Side-chain swaps in a nanobody against a YqcC-like protein

The starting design is a 123-residue nanobody modelled against a YqcC-like domain-containing protein from Enterobacterales. It meets the target with its third variable loop, CDR3, and one face of its framework. All structures and binding effects here are predicted by computer, and none is measured in a laboratory.

Target sequence: MTPLLLQRLEQLETLLRDHHHWQETPPSASALASSQPFCLDTLEPLEWLQWVLIPRMRALIAAQQPLPQNFAIAPYFEVALTAATPGHAPILHSLTQLDALFMDDPA

Starting nanobody: QVQLVETGGGLVQPGGSLRLSCTASGFISDDDLMNWVRQAPGKGLEWLSRIDVGSGDTKYADSVKGRFTISRDNAKNTLYLQMNSLQPDDTAVYFCARAEYDEYIGQVIIGSWGQGTQVTVSS

Predicted complex (target, then binder):
């Protein structure tokens, strides 16, 4: 799980950078504290990936904390991203691969 | 997993009313939050309302408070949005969404979406 999860997070970051979605200036603290799903009232969909998902997952791994077991985010991005979004297809594929890590039972 | 299907959209004149329905095919937990979200042409997603399945507590965005009412019929596993005093800027695709709080991410996330139903407010 952990080595493959790190690989998927790196793949996602690389896609965001390559398609010019990676930002240098973080959103405000109040934007990050939104109580709405995916901070959809304060963050663009790909901003949520960069500033919430990726850093949180990396922090959990680094602290050896439990990871989600039935985590799935790709459905939100299937609705939120459009064909006009640069890199939308490979980004959605990467998110599907990420979700699959939490849906598969090792049994 | 859970499939959500919205119905009840259509063409309505300004000042009119519509009732949207969202039927879930599958188990909805008392821990779930059921939501209505809309997307106007060329715009991003706008959260409108939610109902806590377990407690029945509701919340509304300021833009729709007093005009829209969320409700749920547990026996029919169906979510409703009653929309009154509709105006042209309410024109959008309306989505039903099943959400839950993820304690590991520290955020509310949406795991299931409907395909949406079109509401058009025009004279």
């Amino acid at each position: 799980m952990t080595p493959l999860l790190l690989q998927r997070l790196e793949q996602l970051e690389t896609l965001l950078r390559d398609h010019h979605h990676w930002q240098e200036t973080p959103p405000s603290a109040s934007a990050l504290a939104s109580s709405q799903p995916f901070c959809l009232d304060t963050l663009e969909p790909l901003e949520w990936l960069q500033w919430v998902l990726i850093p949180r997952m990396r922090a959990l791994i680094a602290a050896q904390q439990p990871l989600p077991q039935n985590f799935a985010i790709a459905p939100y991005f299937e609705v939120a991203l459009t064909a006009a979004t640069p890199g939308h297809a490979p980004i959605l594929h990467s998110l599907t691969q990420l979700d699959a890590l939490f849906m598969d039972d090792p049994a | 997993q859970v499939q959500l299907v919205e119905t009840g959209g259509g063409l309505v004149q300004p000042g009119g009313s519509l009732r949207l329905s969202c039927t879930a095919s599958g188990f909805i937990s008392d821990d779930d939050l059921m939501n209505w979200v809309r997307q106007a042409p060329g715009k991003g997603l706008e959260w409108l309302s939610r109902i806590d399945v377990g407690s029945g507590d509701t919340k509304y965005a300021d833009s729709v408070k007093g005009r829209f009412t969320i409700s749920r019929d547990n026996a029919k596993n169906t979510l409703y949005l009653q929309m009154n005093s509709l105006q042209p800027d309410d024109t959008a695709v309306y989505f039903c969404a099943r959400a839950e709080y993820d304690e590991y991410i520290g955020q509310v996330i949406i795991g299931s979406w409907g395909q949406g139903t079109q509401v058009t407010v025009s004279s």

Numbering runs sequentially along each chain, without an antibody scheme. In CDR3, Tyr104 lies against target residues 66 to 68, Ile105 meets the target's Met57 and Phe71, and residues 108 to 110 cover its Pro37 and Phe38. Framework residues Leu45, Phe95 and Trp113 gather around target Val79, while Trp47 rests on target Gln36 and Leu40. Each variant is built from and compared with the best design so far, called the parent.

The predicted verdict on I109V+G111L is essentially unchanged binding, so the parent stays. The shorter Val109 keeps target Phe38 but no longer reaches Trp48 or Phe71, and Leu111 finds no lasting partner. Some of this aromatic contact appears dispensable.

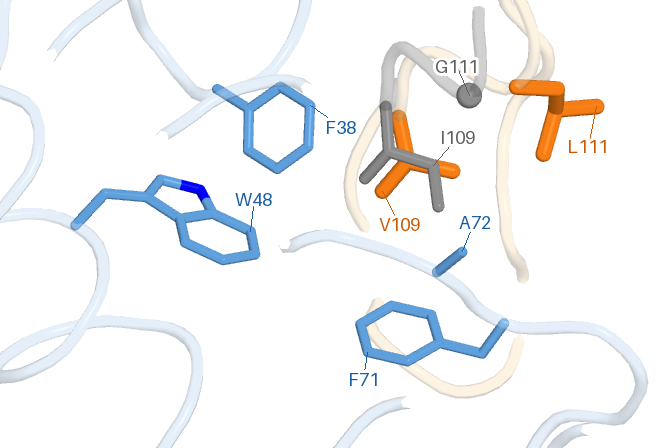
I109V+G111L near target Phe38, Trp48, Phe71 and Ala72, with old side chains gray, new ones orange and target residues blue. Each close-up shows one of several predicted models, with close polar atoms joined by dashes; the text goes by what most predictions agree on, which may be fewer bonds.

A99G+G111Y makes predicted binding stronger, and this variant becomes the parent. Tyr111 reaches target Ala72, which glycine did not, while position 99 stays off the target. Elsewhere, binder Gln107 trades its hydrogen bond to target Leu32 for one to Trp48. The added ring may help by covering more surface, though Gly99 could also let the loop settle differently.

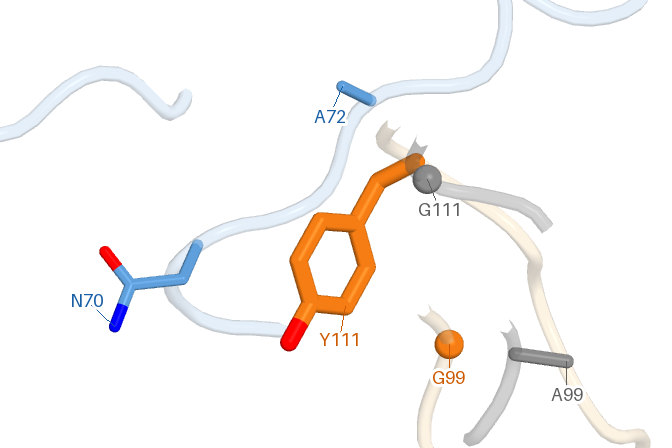
A99G+G111Y with target Asn70 and Ala72.

Of the parent and the D102R+I110V variant, the better predicted binder is the parent, by far. Arg102 gives up contact with target Pro68 for a hydrogen bond to the backbone of Gln69. Val110 still touches target Pro37 and Phe38, but may cover them less fully than isoleucine. Either swap could be responsible.

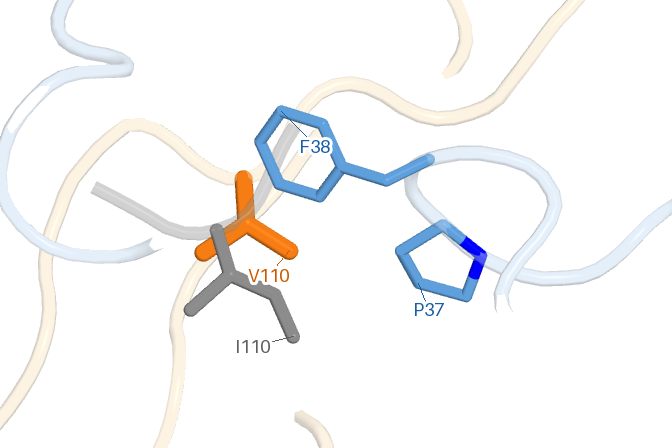
I110V with target Pro37 and Phe38.

When D102E+Y111R is introduced into the parent, computed binding declines. Glu102 preserves both the charge and the contact with target Pro68, whereas Arg111 leaves target Ala72 for Asn70. Losing the tyrosine seems the likelier cause, though the pair cannot prove it.

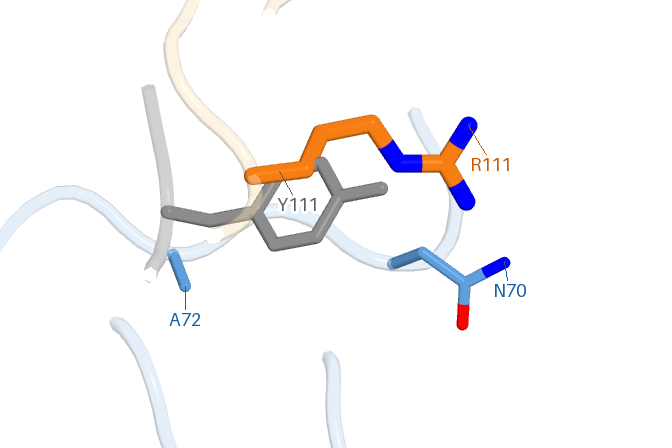
Y111R with target Asn70 and Ala72.

The verdict on Y104W+Q107R is greatly reduced predicted binding. Trp104 leaves target Pro66 and reaches Met57 and Phe71, which binder Ile105 already covers in the parent. Arg107 exchanges the hydrogen bond to target Trp48 for one to the backbone of Leu32. New contacts need not make up for those they replace.

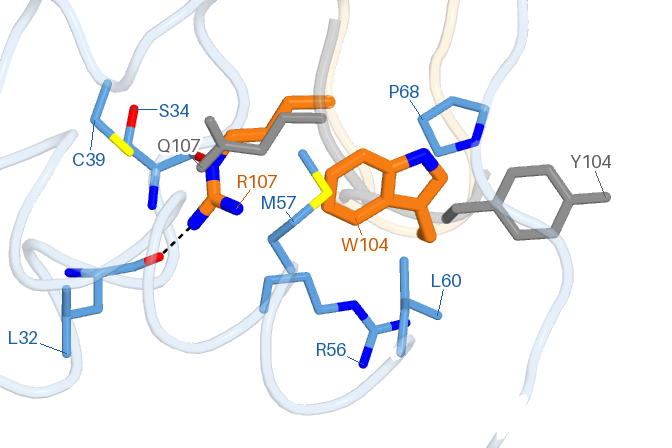
Y104W+Q107R with target Leu32, Cys39, Arg56, Met57, Leu60 and Pro68.

Y104E+V108D makes modelled binding stronger, and both swaps carry forward. Glu104 keeps the backbone hydrogen bond to target Arg56 and stays on Pro68, trading Leu60 and Pro66 for Leu67. Asp108 sits on target Pro37 as valine did. Extra negative charge may suit a surface bearing Arg56, but no salt bridge appears to support that reading.

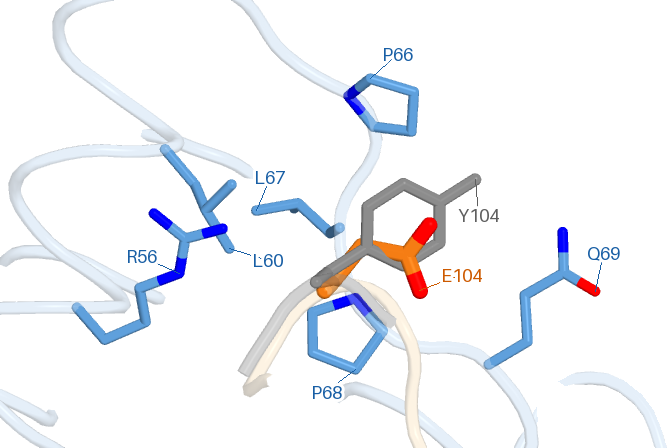
Y104E with target Arg56, Leu60 and Pro66 through Gln69.

Between the parent and the E100R+G106K variant, the prediction favors neither, so the parent stays. Neither original residue has a lasting target contact. Arg100 now grazes target Asn70, and Lys106 brings a positive charge close to target Arg56. Any repulsion may be offset by a new backbone hydrogen bond between binder Asp108 and target Phe38.

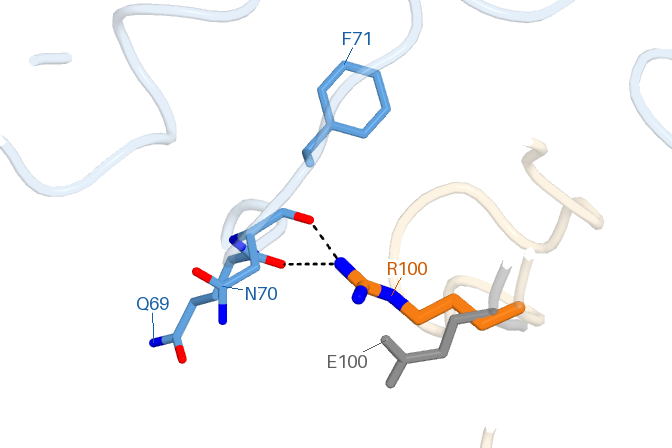
E100R with target Gln69, Asn70 and Phe71.

When N35F+E104L enters the parent, predicted binding falls sharply. Phe35, in CDR1, presses on target Pro37, which asparagine only brushed. Leu104 moves from target Leu67 and Pro68 to Leu60, and neighboring Ile105 loses target Met57 and Pro68. Despite the added hydrophobic surface, this part of the loop seems less well seated.

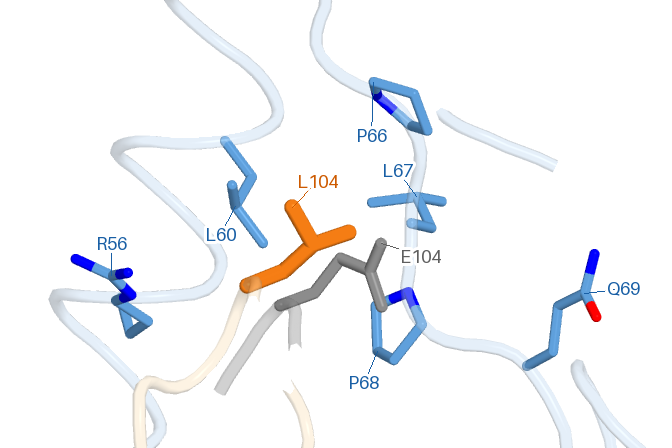
E104L with target Arg56, Leu60 and Pro66 through Gln69.

The computed verdict on N35V+I110N is much weaker binding. The nanobody adopts a different pose, with Val35 against target Pro37 and Asn110 at target Pro68, away from the Pro37 and Phe38 that isoleucine covered. A short polar side chain is plausibly a poor anchor for those two rings.

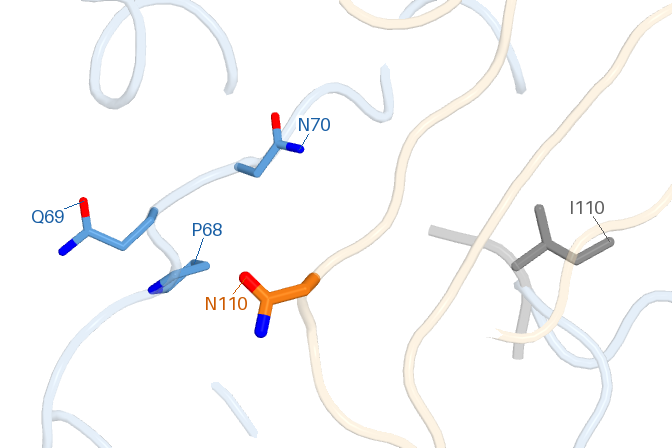
I110N with target Pro68, Gln69 and Asn70, the old binder overlaid on the new pose.

I105A+I110L makes predicted binding far weaker. Alanine loses the hold that Ile105 had on target Met57, Pro68 and Phe71, the pose shifts, and binder Glu104 loses its hydrogen bond to target Arg56. Leu110 still covers target Pro37 and Phe38, so suspicion falls on the shortening at 105.

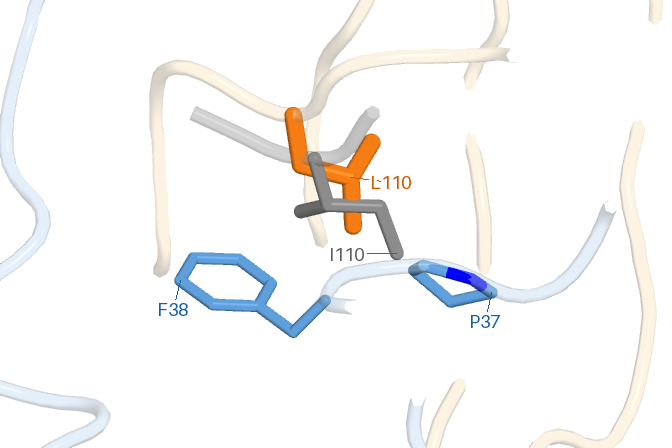
I110L with target Pro37 and Phe38, the old binder overlaid on the new pose.

Of the parent and the E104Y+I110L variant, the better predicted binder is the variant, which becomes the parent. The restored tyrosine adds target Leu60 and Pro66 to Leu67 and Pro68, and Leu110 keeps target Pro37 and Phe38. Binder Ile105 takes over the backbone hydrogen bond to target Arg56 while releasing Pro68 and Phe71. Leucine is evidently acceptable at 110, which strengthens the case against Ala105.

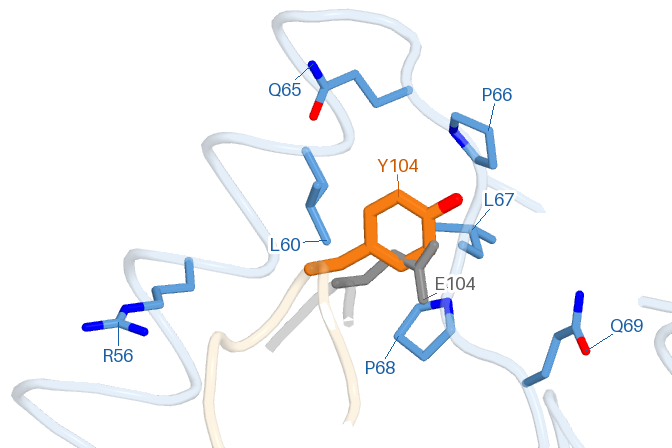
E104Y with target Arg56, Leu60 and Gln65 through Gln69.

When G106W+L110V is introduced, modelled binding drops steeply. Trp106 only skims target Arg56, as glycine did, and Val110 retains target Pro37 and Phe38, so the contacts do not explain the loss. Still, valine at 110 has now accompanied large declines alongside two different swaps.

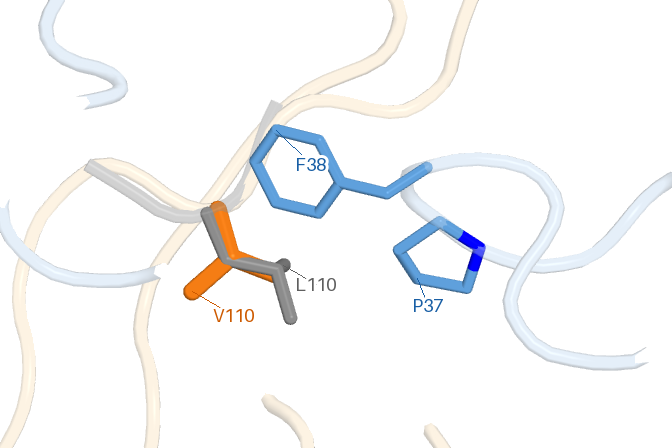
L110V with target Pro37 and Phe38.

The predicted verdict on Y104E+G106E is about the same binding, and the parent stays. Glu104 keeps the tyrosine's partners, and Glu106 forms a salt bridge with target Arg56, which glycine hardly touched. Such a charge pair may gain little once the cost of shedding water is paid.

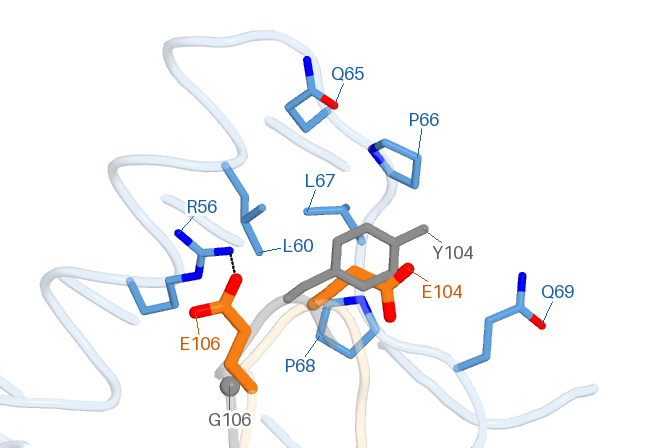
Y104E+G106E with target Arg56, Leu60 and Gln65 through Gln69.

I105R+Q107W makes little difference to computed binding and is not kept. Arg105 leaves target Met57 and hydrogen bonds to the backbone of Pro66 and Leu67. Trp107 gives up the bond to target Trp48 and spreads over a patch including Leu53, Met57, Leu60 and Phe71. Tryptophan may be taking over the isoleucine's hydrophobic job.

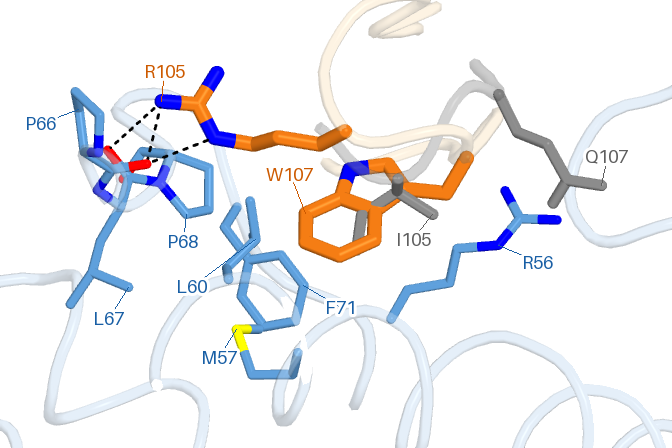
I105R+Q107W with target Met57, Leu60, Pro66, Leu67 and Phe71.

Of the parent and the Y104Q+L110Q variant, neither is predicted to bind clearly better, so the parent stays. The pose shifts, and Gln104 exchanges the tyrosine's broad contact for a hydrogen bond to target Arg56. Gln110 remains on target Pro37 and Phe38, perhaps because it has more reach than asparagine.

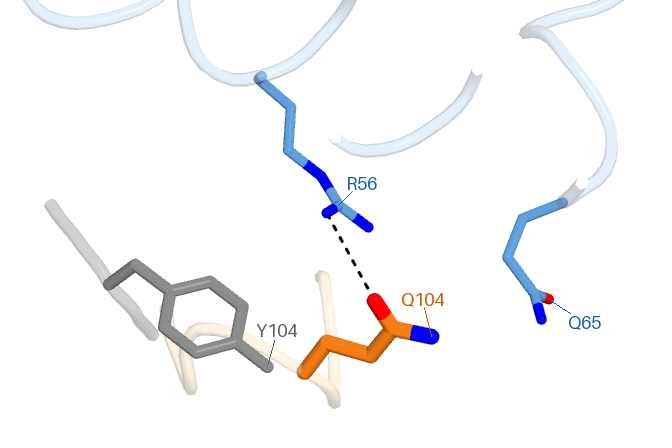
Y104Q with target Arg56 and Gln65, the old binder overlaid on the new pose.

When E100D+Y111S is introduced, predicted binding holds steady, and the parent is retained. Asp100 loses a faint contact with target Asn70. Ser111 stays against target Ala72 and adds a hydrogen bond to its backbone, suggesting that touching Ala72 matters more than having a ring.

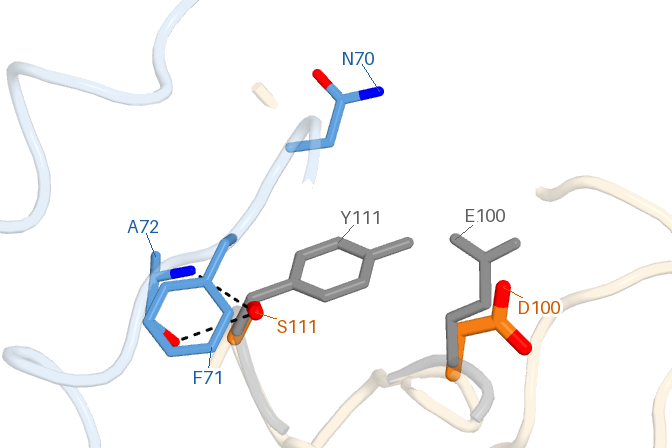
E100D+Y111S with target Asn70, Phe71 and Ala72.

The verdict on N35V+L110R is greatly reduced predicted binding. Val35, like asparagine, only brushes target Pro37. Arg110 abandons target Pro37 and Phe38 for Asn70, while binder Ile109 loses target Phe38 and Gln107 its bond to target Trp48. A long, charged side chain probably fits this nonpolar patch poorly.

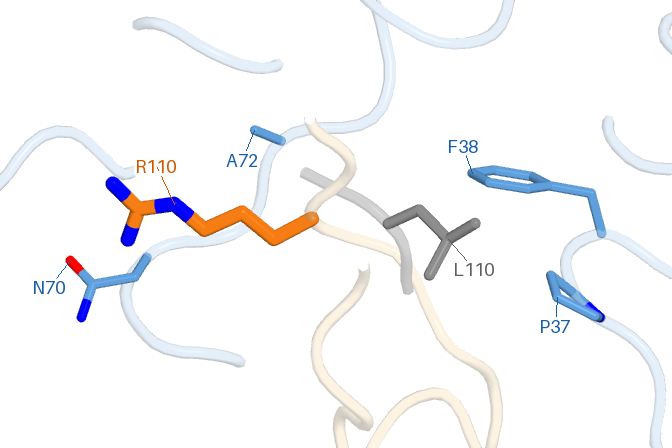
L110R with target Pro37, Phe38, Asn70 and Ala72.

The best design overall is the E104Y+I110L variant. It differs from the start by A99G+V108D+I110L+G111Y and is predicted to bind far better, with a confidently modelled interface.

Final nanobody: QVQLVETGGGLVQPGGSLRLSCTASGFISDDDLMNWVRQAPGKGLEWLSRIDVGSGDTKYADSVKGRFTISRDNAKNTLYLQMNSLQPDDTAVYFCARGEYDEYIGQDILYSWGQGTQVTVSS

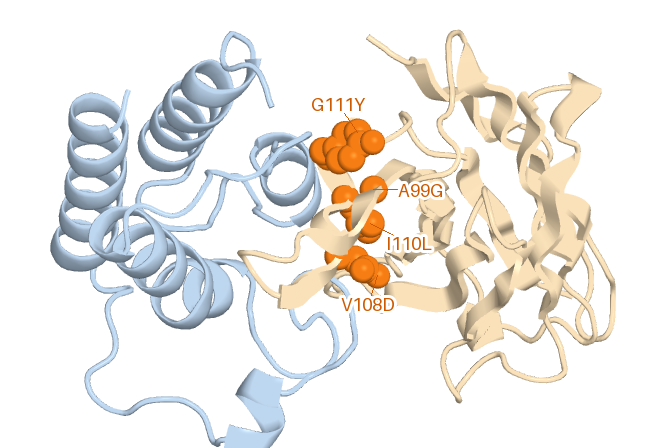
The final complex, with the target pale blue, the binder pale orange and side chains that differ from the start as orange spheres.

The predictions favor a largely hydrophobic interface. Framework Leu45, Phe95 and Trp113 cover the target helix around Tyr76 and Val79, and Trp47 meets the target loop around Pro37, although none of these was varied. In CDR3, the predictions favor leucine or isoleucine at 110 against target Pro37 and Phe38, an aliphatic neighbor at 109, and a sizeable hydrophobic group on target Met57, supplied by Ile105 or possibly Trp107. They also favor tyrosine or glutamate at 104 beside target Pro68, a hydrogen bond to target Arg56, and tyrosine or serine at 111 on target Ala72. Gln107, bonded to target Trp48, and Asp108, on target Pro37, fit this arrangement.

The swaps to avoid are valine, asparagine or arginine at 110, alanine at 105, tryptophan or leucine at 104, arginine at 107 or 111, and hydrophobic replacements for binder Asn35. Arginine at 102 and tryptophan at 106 are also suspect. Each came with a second swap, so its share of the predicted loss remains an inference.